# Side-chain changes in a minibinder against ZapA

The target is cell division protein ZapA.

Target sequence: MTGQPKTRVSVRIYGQDYTIVGAESPAHIRLVAAFVDDKMHEFSEKNPMLDVPKLAVLTAVNIASEYLKLKEEYNRLREQLKKEKDGERDD

Starting binder sequence: MKFELEGVDYDEDLDDAIILVLLNMAAAVFDPDATEEDVIRALENAIKVIEEVERKRAEKAKANQ

Here is the predicted structure of the unmutated complex.
């Protein structure tokens, strides 16, 4: 049984139908598409006057901001654990 | 980690280009195999596309004047 390297998944994102092509599983592609759709609807409800380009910009900036915050917090925690091991001897 | 949209004309609809970069950003966030460099690259690409879209929107706004 030889699998094709590319997967095609039909999804609907913010009222538009798309066929996504990639090497990921159909379940993963659907999860990603649903995440984007959910975020766009969330920001549309909060900002009903935005057109789609501005809505998408707001969505993209939010996704990037949340990832960078999470990454920064992860790095801070790891650095604190290293400090406690290396430099906690005495006062 | 790289997705494409089939049958889309990105020059005709700026929204489709934005949807693509949002999908790739989300894919990087949710992909258990994605590295930090993969996610950063996806974010950098999304920022680039967003700036391009905003620039094109500003050009359209000036033309409407």
């Amino acid at each position: 049984m030889t699998g094709q390297p590319k997967t095609r998944v039909s999804v609907r994102i913010y009222g538009q139908d798309y066929t996504i092509v990639g090497a990921e599983s159909p379940a993963h592609i659907r999860l990603v598409a649903a995440f984007v759709d959910d975020k766009m609807h969330e920001f549309s409800e909060k900002n009903p006057m935005l057109d789609v380009p501005k809505l998408a910009v707001l969505t993209a900036v939010n996704i990037a901001s949340e990832y960078l915050k999470l990454k920064e917090e992860y790095n801070r925690l790891r650095e604190q654990l290293k400090k406690e091991k290396d430099g906690e001897r005495d006062d | 980690m790289k997705f494409e949209l089939e049958g889309v004309d990105y020059d005709e609809d700026l929204d489709d280009a934005i949807i693509l970069v949002l999908l790739n950003m989300a894919a990087a966030v949710f992909d258990p195999d994605a590295t930090e460099e993969d996610v950063i690259r996806a974010l950098e690409n999304a920022i680039k596309v967003i700036e391009e879209v905003e620039r094109k929107r500003a050009e359209k706004a000036k033309a409407n004047q």

All structures and binding outcomes here are computed predictions, and none has been tested by experiment.

## 1. Proline in place of Glu36

Proline in place of the binder's Glu36 leaves predicted binding about level with the starting design. Both residues lie against the target's Lys71 from the binder's second helix, and binder Ile18 gains contact with target Val52. The negative charge therefore seems to contribute little. The change is not carried forward.

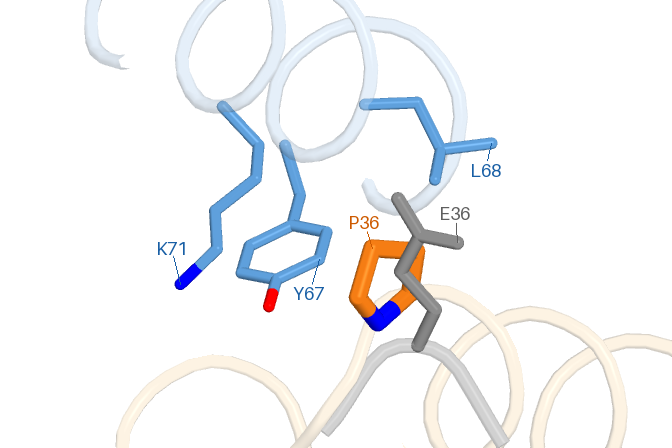
Proline (orange) in place of Glu36 (gray), with target Tyr67, Leu68 and Lys71 (blue) and the old binder overlaid on the new pose. Dashes in these pictures mark polar contacts in a single prediction; a bond that most other predictions lack is treated as absent in the text.

## 2. Leucine in place of Ile50

Compared with the starting design, leucine in place of the binder's Ile50 is predicted to bind worse. Isoleucine, in the second helix, rests against the target's Val57, whereas the leucine candidate cannot be placed reliably. Since these side chains are isomers, the loss probably reflects their different branching. Isoleucine stays.

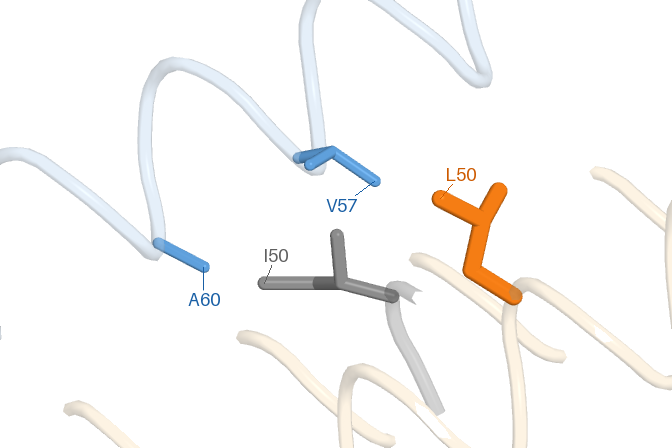
Leucine in place of Ile50, with target Val57 and Ala60.

## 3. Tyrosine in place of Ile50

Tyrosine in place of the binder's Ile50 looks like an improvement in predicted binding. It keeps the contact with target Val57 and extends to Pro53 and Lys54, although binder Met25 loses target Ala64. The broad ring plausibly covers more of the target helix, where proline and the hydrocarbon part of lysine offer nonpolar surface. This candidate becomes the best design so far.

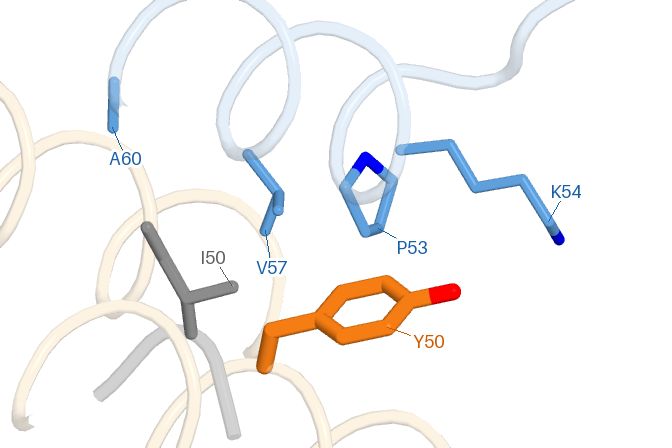
Tyrosine in place of Ile50, with target Pro53, Lys54, Val57 and Ala60.

## 4. Tryptophan in place of Leu43

Tryptophan in place of the binder's Leu43 gives a large predicted regression from the best design so far. Leucine, in the second helix, fits against the target's Ala60, Val61 and Ala64. With tryptophan, no dependable complex emerges. These small target residues probably let the helices approach too closely to admit an indole ring. Leucine is retained.

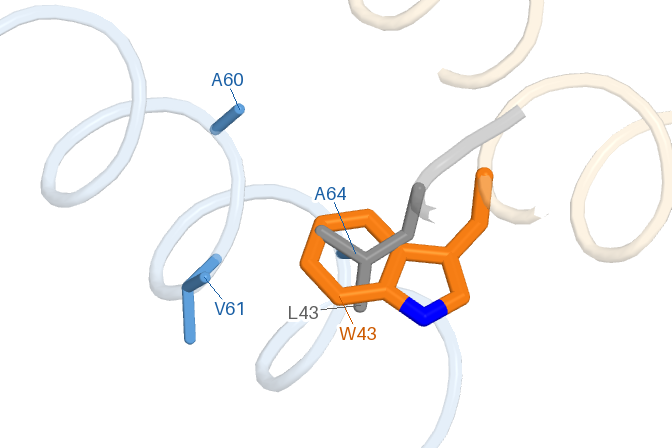
Tryptophan in place of Leu43, with target Ala60, Val61 and Ala64.

## 5. Methionine in place of Tyr50

Against the best design so far, methionine in place of the binder's Tyr50 is expected to bind far worse. Tyrosine spans the target's Pro53, Lys54 and Val57, while the methionine candidate's position is uncertain. A slender, flexible chain may be a poor substitute for a rigid ring on this surface. Tyrosine stays.

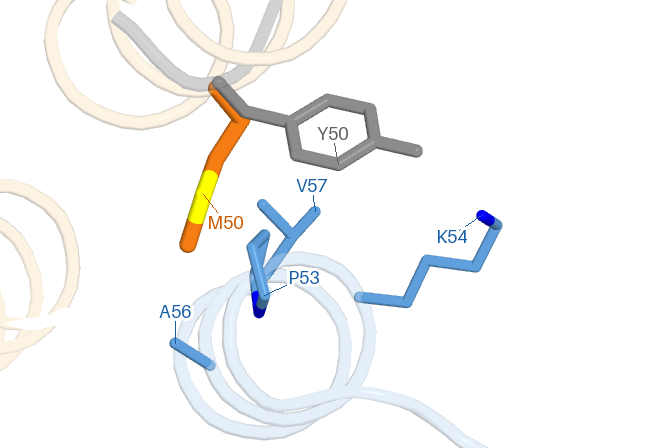
Methionine in place of Tyr50, overlaid on the earlier design's pose, with target Pro53, Lys54, Ala56 and Val57.

## 6. Valine in place of Leu23

Valine in place of the binder's Leu23 looks like a step backward in modelled binding. From the first helix, leucine reaches a hydrophobic patch formed by the target's Ile13, Ile20, Ala33 and Val36. Valine only grazes Ile13, Ile20, Val32 and Val36, suggesting that it is too short to fill the space. New contacts from binder Phe3 to target Gly22 and binder Met25 to target Ala64 do not compensate, and leucine is kept.

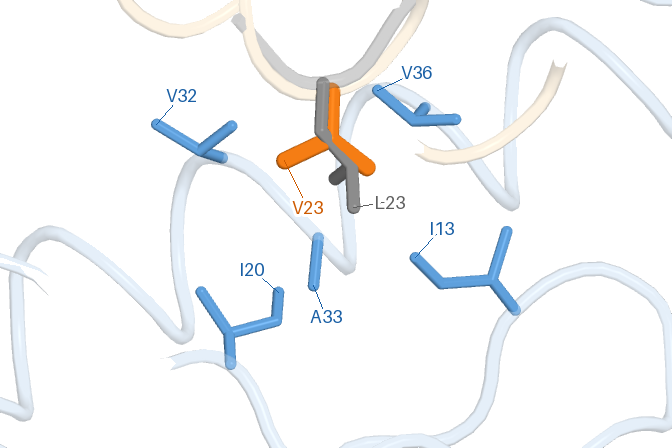
Valine in place of Leu23, with target Ile13, Ile20, Val32, Ala33 and Val36.

## 7. Tryptophan in place of Leu5

Tryptophan in place of the binder's Leu5 is a predicted regression from the best design so far. In that design, this loop leucine contacts target Tyr18, while tryptophan also reaches Ile20. Nearby, binder Ile19 trades target Tyr18 for Val52, binder Leu23 trades target Val36 for Val32, and binder Met25 gains target Ala64. The bulky ring may thus displace its neighbours from better positions. The change is dropped.

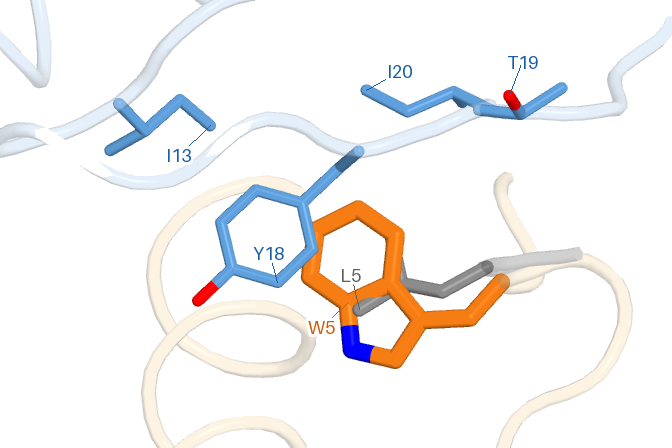
Tryptophan in place of Leu5, with target Ile13, Tyr18, Thr19 and Ile20.

## 8. Phenylalanine in place of Glu54

Relative to the best design so far, phenylalanine in place of the binder's Glu54 is predicted to bind far worse. The glutamate, in the second helix, sits near the target's similarly charged Asp51, yet replacing it leaves no trustworthy binding arrangement. That contact does not explain the loss, though a nonpolar ring may be ill suited to the charged surroundings of target Asp51 and Lys54. Glutamate remains.

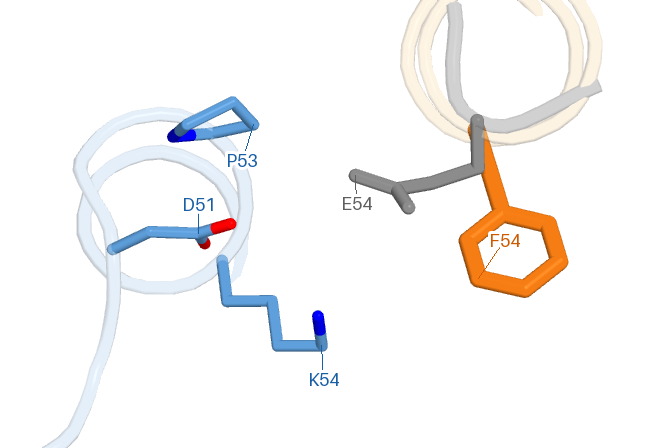
Phenylalanine in place of Glu54, with target Asp51, Pro53 and Lys54.

## 9. Phenylalanine in place of Ile18

Phenylalanine in place of the binder's Ile18 appears to be a large step backward in computed binding. Isoleucine, in the first helix, nestles against the target's Pro53 and Ala56, but the new candidate has no well-defined placement. The ring probably needs more room than this part of the interface provides. Isoleucine is retained.

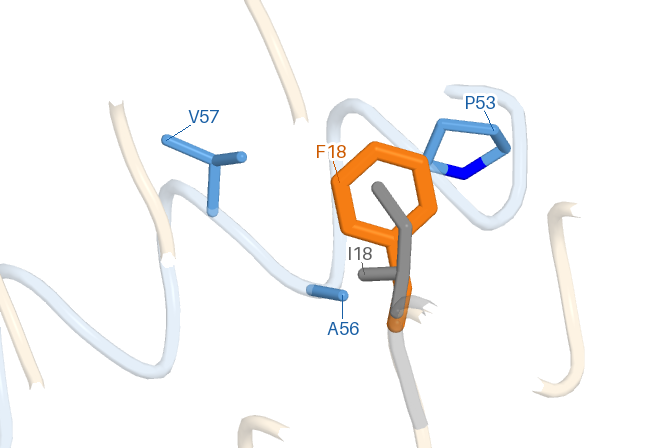
Phenylalanine in place of Ile18, with target Pro53, Ala56 and Val57.

## 10. Phenylalanine in place of Tyr50

Phenylalanine in place of the binder's Tyr50 brings a large predicted regression from the best design so far. Tyrosine's contacts with target Pro53, Lys54 and Val57 give way to an unreliable complex. Only the hydroxyl group is removed, so an aromatic ring alone is apparently insufficient. Tyrosine shows no hydrogen bond to the target, however, and the contacts leave the hydroxyl's role unexplained. Tyrosine stays.

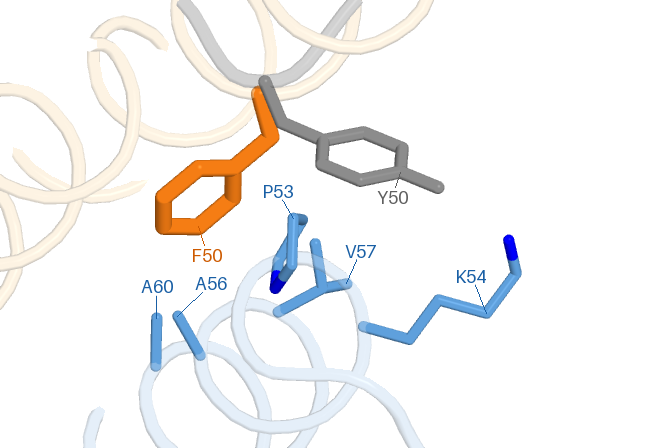
Phenylalanine in place of Tyr50, with target Pro53, Lys54, Ala56, Val57 and Ala60.

## 11. Alanine in place of Leu22

Compared with the best design so far, alanine in place of the binder's Leu22 is expected to bind far worse. Leucine projects from the first helix among the target's Val36, Met40, Ala56, Thr59 and Ala60. With alanine, the binder finds no convincing position. A methyl group presumably leaves this largely nonpolar pocket unfilled, removing a central anchor. Leucine is kept.

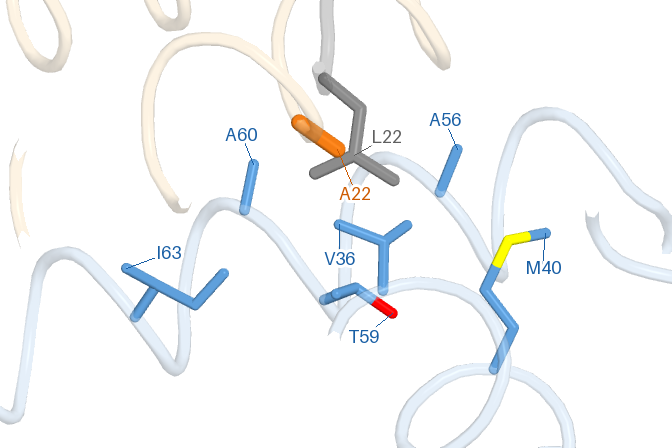
Alanine in place of Leu22, with target Val36, Met40, Ala56, Thr59, Ala60 and Ile63.

## 12. Phenylalanine in place of Thr35

Phenylalanine in place of the binder's Thr35 looks like a setback for predicted binding. Either residue, in the loop between the helices, only brushes target Tyr67. Elsewhere, binder Phe30 loses target Leu31 and binder Arg57 approaches the similarly charged target Lys54, although binder Glu54 no longer sits close to target Asp51. The cost may therefore be indirect, with no added packing to offset it. Threonine remains.

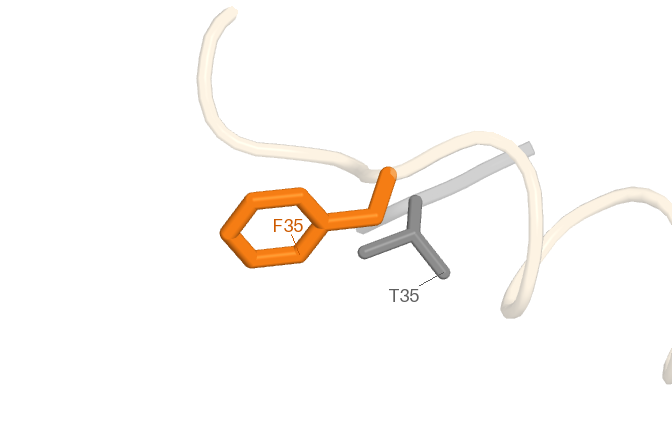
Phenylalanine in place of Thr35, with no target residue near enough to be drawn.

## 13. Threonine in place of Ile19

Threonine in place of the binder's Ile19 produces a large computed regression from the best design so far. Isoleucine, in the first helix, lies against the target's Ile13, Tyr18 and Met40, whereas the threonine candidate cannot be positioned with confidence. Threonine is smaller and carries a hydroxyl, which is probably costly to bury in this hydrophobic patch. Isoleucine stays.

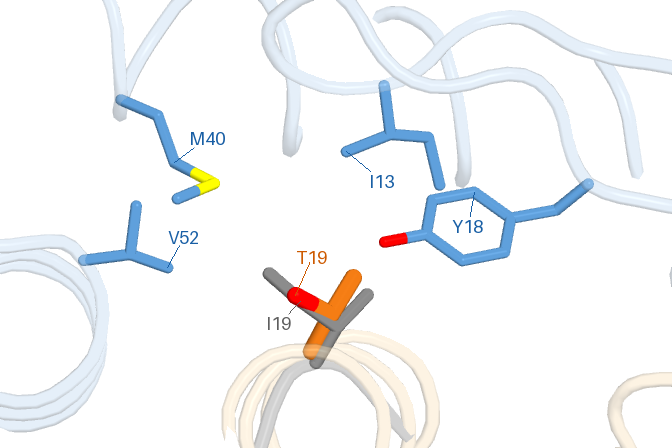
Threonine in place of Ile19, with target Ile13, Tyr18, Met40 and Val52.

## 14. Valine in place of Met25

Against the best design so far, valine in place of the binder's Met25 is predicted to bind far better. Methionine, in the first helix, touches target Ala60 and Ile63, while valine keeps only Ala60. Binder Val29 takes up the contact with target Ile63, and binder Leu23 loses target Ala33. A compact side chain may let the helix settle more comfortably, though the contacts alone do not explain so large a gain. Valine is carried forward with Tyr50.

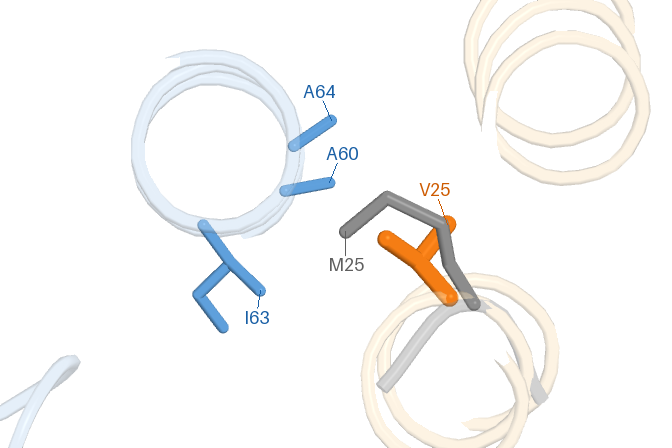
Valine in place of Met25, with target Ala60, Ile63 and Ala64.

## 15. Tyrosine in place of Val29

Tyrosine in place of the binder's Val29 looks like a large step backward in modelled binding. Valine, late in the first helix, meets target Ile63 and Tyr67, and tyrosine adds Phe35 and Glu66. Binder Val25 also gains target Ile63, and the backbone of binder Ala34 forms a hydrogen bond to target Tyr67. The added contacts do not account for the loss, although accommodating the ring may strain the fit. Valine is retained.

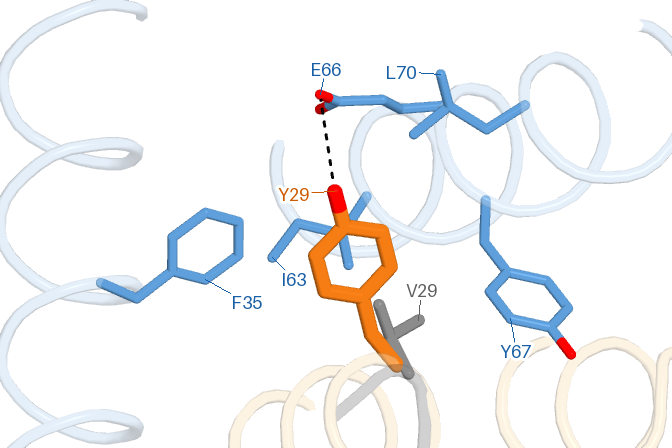
Tyrosine in place of Val29, with target Phe35, Ile63, Glu66, Tyr67 and Leu70.

## 16. Alanine in place of Asp16

Alanine in place of the binder's Asp16 is a predicted improvement on the best design so far. Aspartate, early in the first helix, rests against target Tyr18 and forms a hydrogen bond to it. Alanine scarcely reaches that ring, while binder Ile19 regains contact with target Ile13. The lost bond may have been worth less than the cost of partly burying a charge, and alanine also favors helix formation. The change is kept.

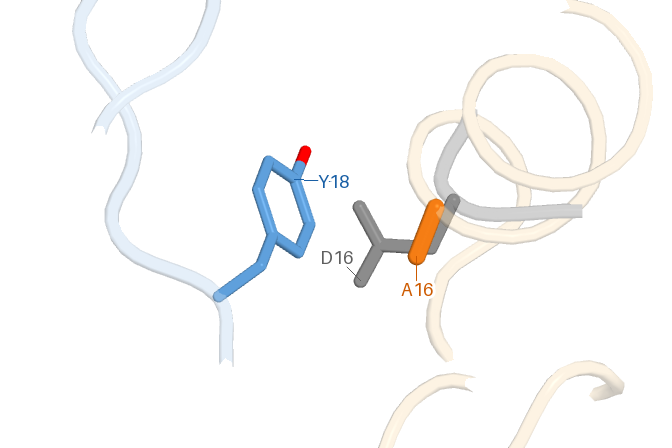
Alanine in place of Asp16, with target Tyr18.

## The best design and what the predictions favor

The best design overall carries alanine in place of Asp16, valine in place of Met25 and tyrosine in place of Ile50. It is predicted to bind far better than the starting design, and its interface is modelled with confidence.

Final binder sequence: MKFELEGVDYDEDLDAAIILVLLNVAAAVFDPDATEEDVIRALENAIKVYEEVERKRAEKAKANQ

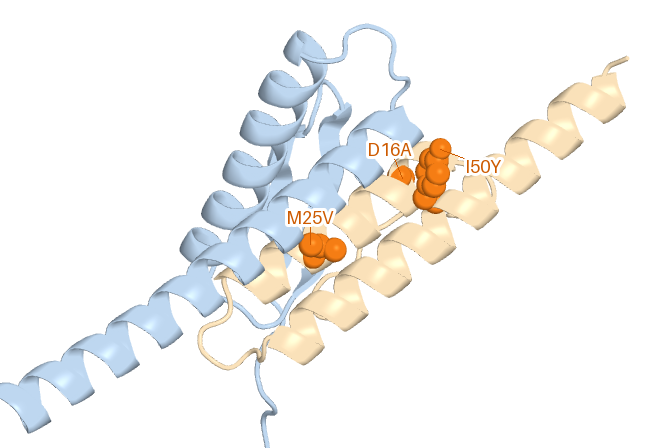
The whole final complex, with ZapA in pale blue, the binder in pale orange and the side chains that differ from the start as orange spheres.

The predictions favor a core of medium-sized aliphatic side chains. Binder Ile19, Leu22 and Leu23 cover the hydrophobic surface between the target's strands and helices, while binder Ile18, Val29 and Leu43 fit along the target helix running from Pro53 through Tyr67. In the modelled complex, binder Glu4 and Glu6 also form backbone hydrogen bonds to target Val21 and Thr19, although no candidate tests them. Binder Glu6, Glu54 and Arg57 make salt bridges with target Arg8, Lys54 and Asp51, respectively.

Among the binder residues tried, the predictions prefer tyrosine at position 50, compact valine at 25 and small, uncharged alanine at 16. They disfavor shortening Leu22 or Leu23, putting a small polar residue at 19, and introducing aromatic bulk at 5, 18, 29, 35, 43 or 54. On this target, a side chain that matches the available space appears to matter more than one that adds contacts.